Reading a minibinder's interface with a DUF5615 protein

The target is a DUF5615 domain-containing protein from Pyrodictiaceae, possibly just one domain of it.

Target sequence: MARCLWLDGSLLKACRVLRARLEPLGVRVVCRSGLPDRAIDYMASRAGCAVATTDQRIVRATMQACWAKIPQGYAERKSARDLATHILKQLRRQCSWGR

The starting binder is a helical minibinder of 91 residues: MEEETEEEREKRRRFREIFDSSPEFSRVFFSSLIELDKVIERYKGTLSIEELRELLRESFKKELPKIKNLSEEEKDLLLEFLEIYLEVRVQ

Predicted structure:
């Protein structure tokens, strides 16, 4: 089943690694930033994307798409590969992604 | 790794500022997304993504004059972000 992942701008350093891992499996990775949360939520929901973000203020219950939260400190300090692995782990935990 | 130019970062910051400060712009933005969804659903499986992009640009030129109170900068930003949605939605 095709899936989609939208990466918030603070996670863009993991973009290339996530595309390399996910696109061969038919999973799209959107590496776009700067849109308001409401706009991202609408777009991601309609496109079948989960959203990965570092914004801890997100209230997941109010969102149409599934938003997985990543600690900001982790995003800043880890390599692109370690961050990509962590993002996938959190998508599995928080958004029930199978891998 | 794909990297943003400084111009792209500034453009996104302006979009967010306008979106947050202008209820009219945000209303037009969501209305435009809803209309784009209808176009995508109508032609999905019939047109390629490049054909849909061309259709979006043509429709935008015809429909934008009907949306009052938007500057040319606001119209350009709207189109740019609608194209982002098209890319996300059609894949």
């Amino acid at each position: 089943m095709a899936r989609c992942l939208w990466l918030d701008g603070s996670l863009l350093k993991a973009c290339r690694v996530l595309r390399a891992r996910l696109e061969p499996l038919g999973v799209r990775v959107v590496c776009r930033s700067g849109l308001p949360d409401r706009a991202i939520d609408y777009m991601a929901s309609r496109a079948g994307c989960a959203v990965a973000t570092t914004d801890q203020r997100i209230v997941r219950a109010t969102m149409q798409a599934c938003w997985a939260k990543i600690p900001q400190g982790y995003a800043e300090r880890k390599s692109a590969r370690d961050l990509a692995t962590h993002i996938l782990k959190q998508l599995r935990r928080q958004c029930s992604w199978g891998r | 790794m794909e990297e943003e130019t400084e111009e792209e970062r500034e453009k996104r910051r302006r979009f967010r500022e306008i979106f947050d400060s202008s209820p009219e712009f945000s209303r037009v933005f969501f209305s435009s997304l809803i209309e784009l969804d209808k176009v995508i659903e109508r032609y999905k499986g019939t047109l390629s993504i490049e054909e849909l992009r061309e259709l979006l640009r043509e429709s935008f030129k015809k429909e934008l004059p009907k949306i009052k109170n938007l500057s040319e900068e606001e119209k350009d930003l709207l189109l740019e972000f609608l194209e982002i949605y098209l890319e996300v939605r059609v894949q």

The site spans a target loop from Cys31 to Pro36, the following helix bearing Arg38, Tyr42, Met43 and Arg46, and nearby strand and helix surfaces. All structures and outcomes here are predictions, untested by experiment. Every replacement is in the binder, and each mutant is built from, and compared with, the best design so far.

Q: What happens with M1W, E4Q, F19G and F29Y together?

A: The mutant ranks far lower and cannot be placed reliably. The original residues touched the target's Lys13 and Arg16, Ser33, Pro36 and Arg38, and Ala39 and Met43, respectively. No single replacement can be blamed.

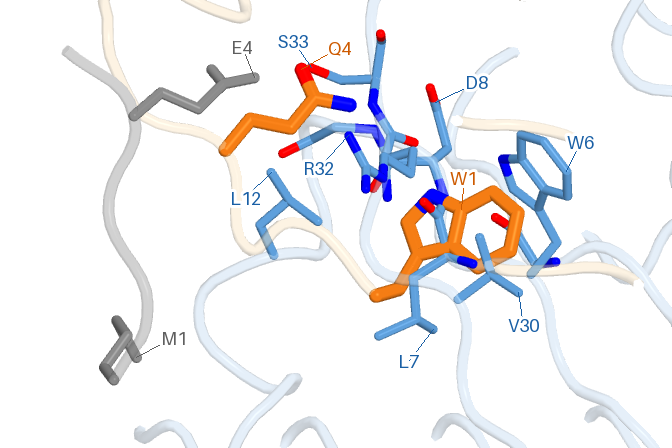
M1W and E4Q, overlaid on the earlier pose near target Trp6, Arg32 and Ser33, with old side chains gray, new ones orange and target residues blue. Each close-up shows one of several predicted models, with close polar atoms joined by dashes; a bond that most other predictions lack is treated as absent in the text.

Q: How does R89Q, in helix 4, fare?

A: It comes out behind in the prediction, with an uncertain pose. Glutamine removes a like charge near target Arg46, but arginine also lay against Arg46 and Ala47, and that packing may matter more.

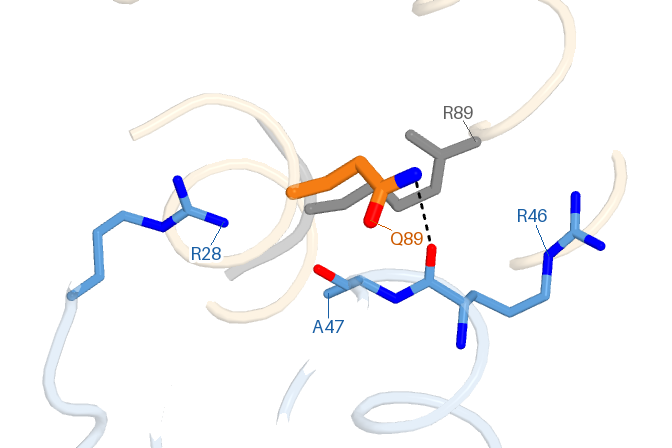
R89Q with target Arg28, Arg46 and Ala47.

Q: What about combining E2L, F30M, I84V and Y85I?

A: This ranks lower, and no dependable pose emerges. It gives up binder Glu2's salt bridge to target Arg19 and alters packing on target Arg32 and the Arg38 to Arg46 helix, so the cause is unresolved.

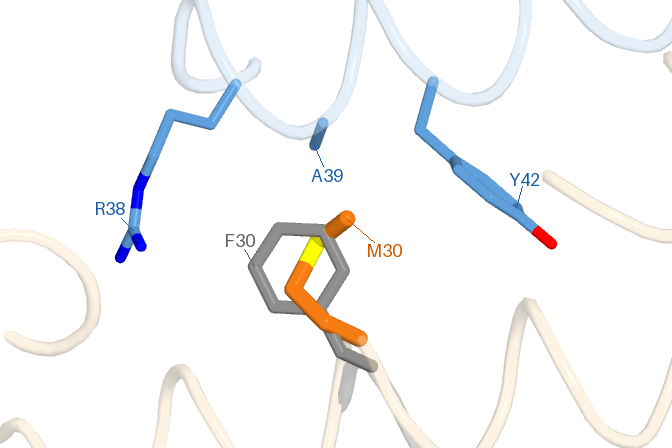
F30M with target Arg38, Ala39 and Tyr42.

Q: And Y85M alone?

A: It is computed to be unfavorable, and its placement is unclear. The tyrosine rested on target Met43 and Arg46, which flexible methionine may cover less well.

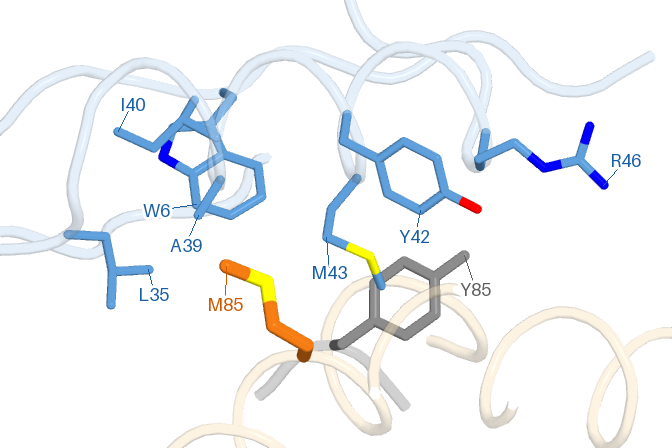
Y85M with target Tyr42, Met43 and Arg46.

Q: What do L33N, D37E, I84L and Y85R do?

A: The modelled interface deteriorates sharply, leaving no trustworthy pose. Polar side chains replace binder Leu33 and Tyr85, which both touched target Met43. That could be costly, but so could disturbing the contacts of binder Asp37 with target Tyr42 and Arg46, or Ile84 with target Arg32.

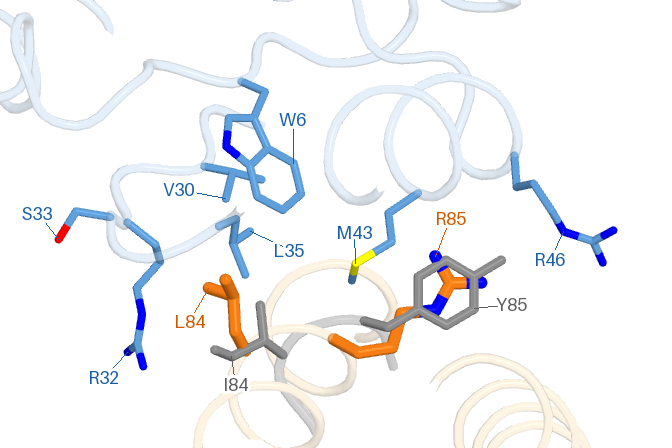
Y85R and I84L with target Arg32, Met43 and Arg46.

Q: Does E87Y, in helix 4, make a difference?

A: It ranks about level. The glutamate's salt bridge to target Arg32 disappears and tyrosine finds no lasting contact, so that bridge seems dispensable.

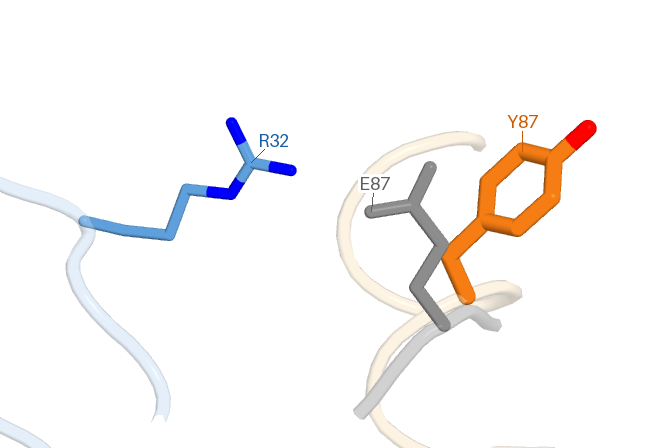
E87Y with target Arg32.

Q: How does D37L, in helix 2, turn out?

A: It is expected to be a much weaker binder, with no reliable pose. Aspartate hydrogen-bonded to target Tyr42 and formed a salt bridge with Arg46. Leucine can do neither, which suggests this spot needs a polar partner.

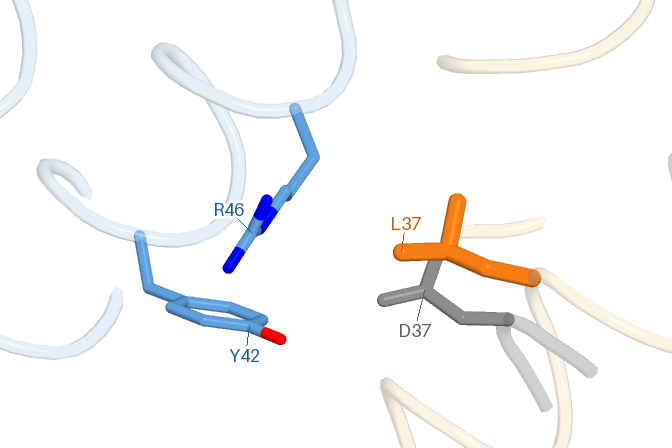
D37L with target Tyr42 and Arg46.

Q: What follows from F19M, in helix 1?

A: The mutant ranks lower and its pose is uncertain. Phenylalanine lay against target Pro36 and Arg38, where a flat ring plausibly fits better than a flexible chain.

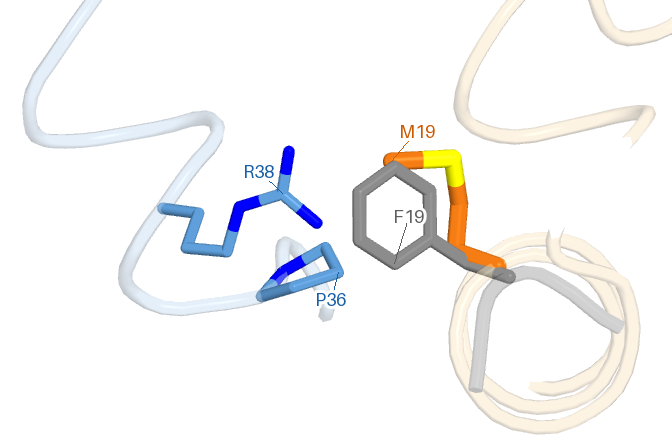
F19M with target Pro36 and Arg38.

Q: What about Q91D, at the C-terminus?

A: It comes out ahead in the prediction and is carried forward. A backbone hydrogen bond with target Arg28 gives way to packing on that residue, while binder Glu2 loses its salt bridge to target Arg19. Negative charge may suit Arg28's surroundings, though no salt bridge appears there.

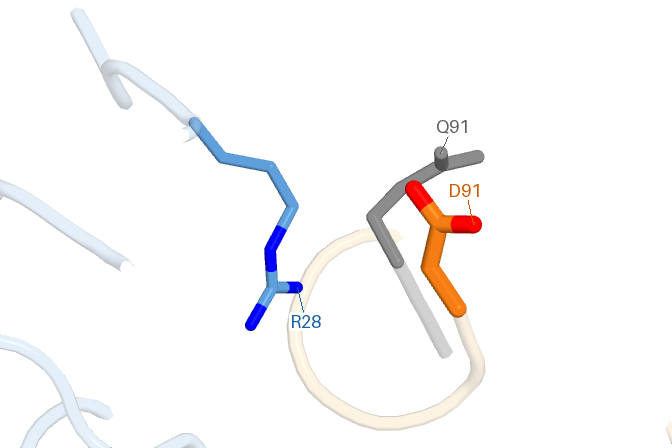
Q91D with target Arg28.

Q: How does R12A, in helix 1, fare?

A: The modelled interface improves, and alanine stays. Arginine hydrogen-bonded to the backbone of target Ser33 and packed on Gly34, whereas alanine only grazes them. Binder Glu4 now packs on target Arg32 and hydrogen-bonds to Ser33's backbone and side chain, so removing bulk may let it settle against the loop.

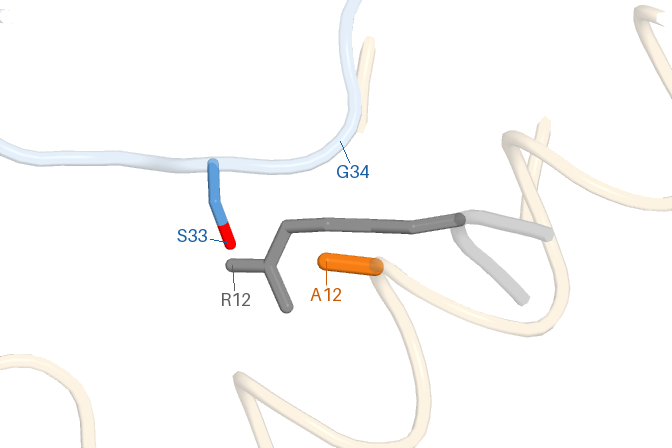
R12A with target Ser33 and Gly34.

Q: What happens with E2R, I34E, D37N and L82A together?

A: The mutant ranks higher, and all four replacements are kept. The binder's Ile34 hardly reached target Tyr42, but Glu34 packs on it, hydrogen-bonds to it and takes over the salt bridge to target Arg46. Binder Asn37 retains aspartate's hydrogen bond to Tyr42. Position 2 loses a backbone hydrogen bond with target Arg19, and position 82 remains without a stable contact. The new polar arrangement is a plausible cause, but no replacement is isolated.

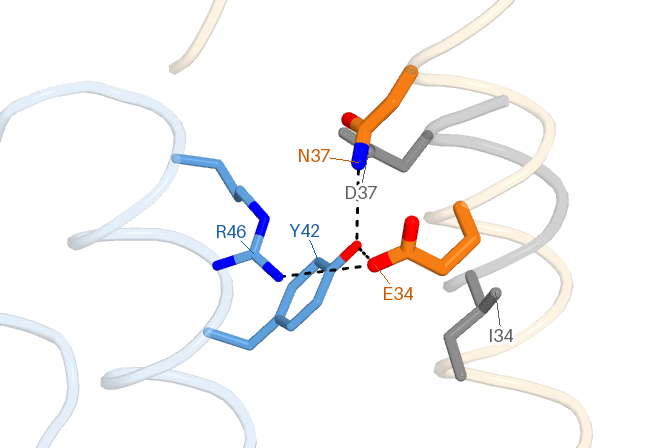
D37N and I34E with target Tyr42 and Arg46.

Q: What does Y85F do?

A: It is computed to be unfavorable. Phenylalanine still packs on target Met43 and Arg46, but target Tyr42 loses its packing with binder Glu34 and its hydrogen bond with Asn37. The missing hydroxyl may affect the local fit indirectly.

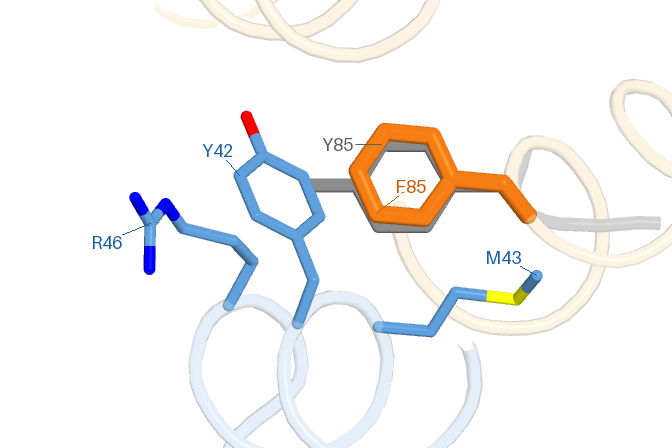
Y85F with target Tyr42, Met43 and Arg46.

Q: And R2D, I84D, R89W and V90Y as a set?

A: This falls far behind in the prediction, without a credible pose. Binder Ile84 packed on target Arg32, and Arg89 packed on target Arg46 and Ala47 while hydrogen-bonding to Arg46's backbone. Positions 2 and 90 had little or no contact, though their effects cannot be separated out.

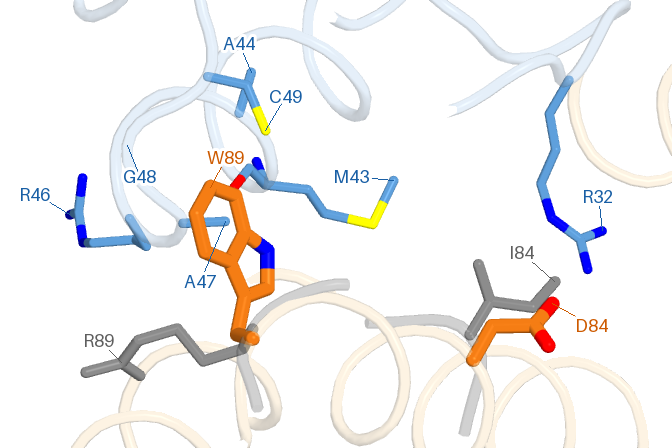
R89W and I84D, overlaid on the earlier pose near target Arg32, Arg46 and Ala47.

Q: How does E4S, in the N-terminal loop, turn out?

A: It ranks far lower. Glutamate packed on target Arg32 and Ser33 and hydrogen-bonded to Ser33. Serine holds no contact, probably because it is too short.

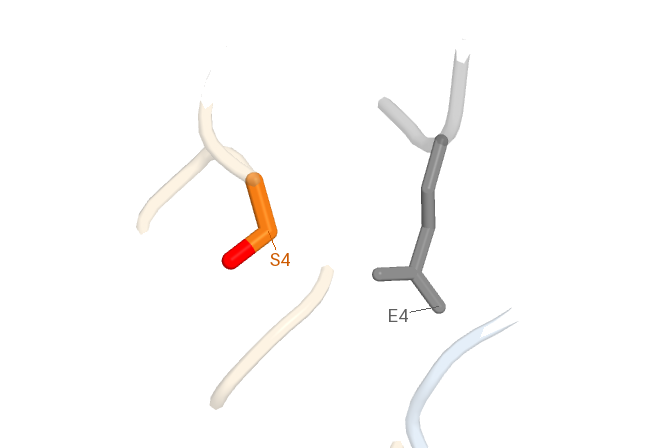
E4S, with the old binder overlaid on the new pose and no target residue near enough to draw.

Q: What about M1L, at the N-terminus?

A: The prediction is essentially unchanged, so methionine stays. It packed on target Arg19 and Val30, with a backbone hydrogen bond to Arg19. Leucine instead packs on target Arg16 and Arg19, apparently an even trade.

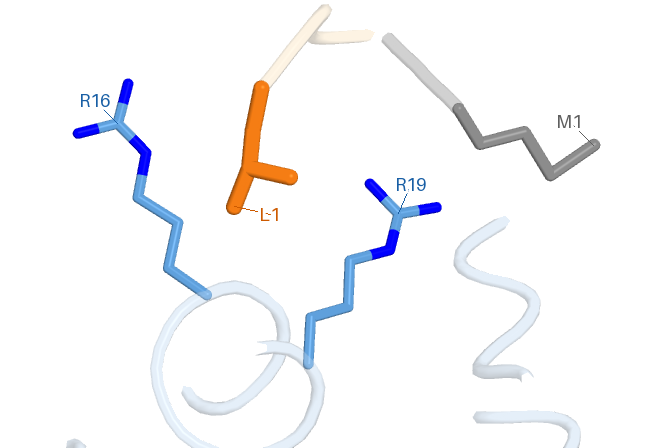
M1L near target Arg16 and Arg19, with the old binder overlaid on the new pose.

Q: What comes of E4G?

A: The modelled interface deteriorates greatly. As with serine, position 4 lets go of target Arg32 and Ser33. Binder Glu87 regains its salt bridge to Arg32, which evidently does not compensate.

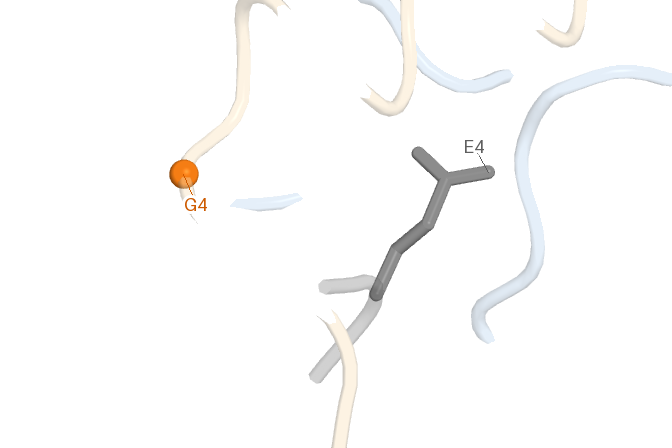
E4G, with the old binder overlaid on the new pose and no target residue within drawing range.

Q: How do E8S, F30M, E34D and F81W fare together?

A: The mutant is expected to be a far weaker binder. Binder position 8 loses its salt bridge to target Arg32, and position 30 keeps target Tyr42 but loses Arg38 and Ala39. Binder Asp34 preserves glutamate's polar bonds without its packing on Tyr42, while Trp81 touches target Leu35 as phenylalanine did. The losses may add up, but their shares are unknown.

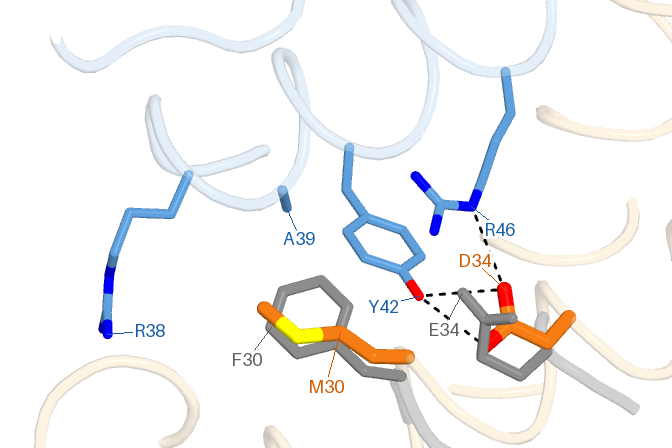
E34D and F30M with target Arg38, Ala39, Tyr42 and Arg46.

Q: What does F19E do?

A: It is computed to be highly unfavorable. Glutamate gains a salt bridge to target Arg38 but forfeits the ring's packing on Pro36, Arg38 and Ala39, and binder Glu4 loses its hydrogen bonds to target Ser33. Broad packing seems worth more here than charge pairing.

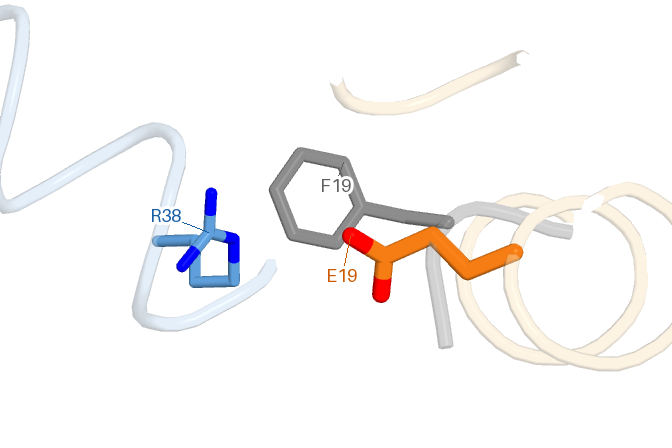
F19E near target Arg38, with the old binder overlaid on the new pose.

Q: And E4W?

A: It ranks about the same and is not adopted. Tryptophan loses glutamate's hydrogen bonds but packs on target Arg32, Ser33 and Leu35. Alongside serine and glycine, this suggests that reaching the loop matters more than charge.

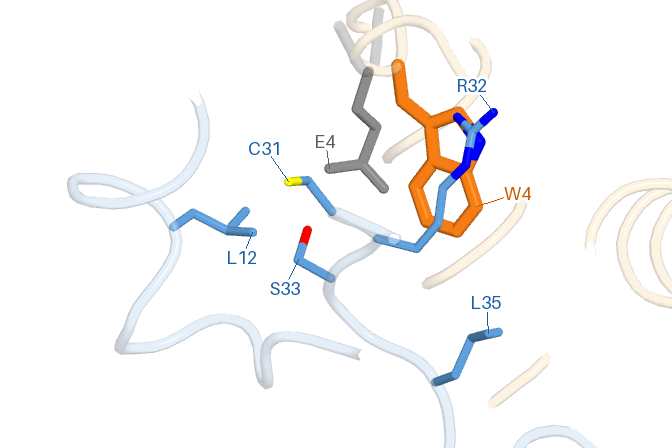
E4W with target Arg32, Ser33 and Leu35.

The overall best design carries E2R, R12A, I34E, D37N, L82A and Q91D. It ranks far higher than the start, and its interface is predicted with confidence.

Final sequence: MREETEEEREKARRFREIFDSSPEFSRVFFSSLEELNKVIERYKGTLSIEELRELLRESFKKELPKIKNLSEEEKDLLLEFAEIYLEVRVD

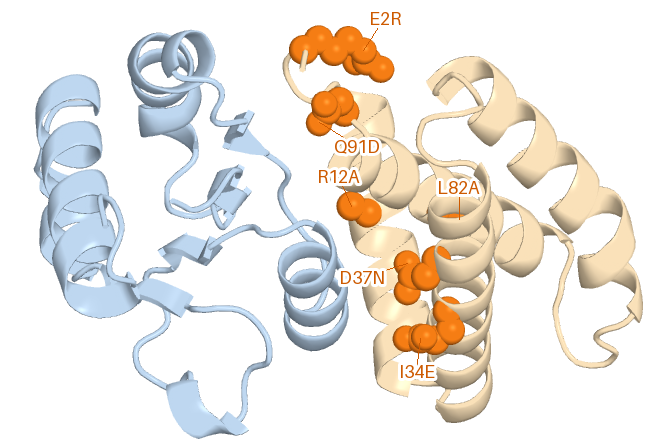
The final complex, with the target pale blue, the binder pale orange and side chains that differ from the start as orange spheres.

Along the target's loop, the predictions favor a long or large side chain at binder position 4, reaching Arg32 and Ser33, and alanine over arginine at 12, beside Gly34. They favor phenylalanine at 19, over target Pro36, Arg38 and Ala39. Binder Phe15, Phe30, Leu33, Phe81, Ile84 and Val88 supply further packing, though none is tested alone.

Around target Tyr42, Met43 and Arg46, the favored arrangement is polar residues at binder positions 34 and 37, here glutamate and asparagine, with tyrosine at 85 and arginine at 89. Aspartate is preferred to glutamine at 91, while positions 1 and 87 appear more tolerant. The predictions argue against tiny residues at 4, leucine at 37, methionine or phenylalanine at 85, and giving up the ring at 19, even for a salt bridge.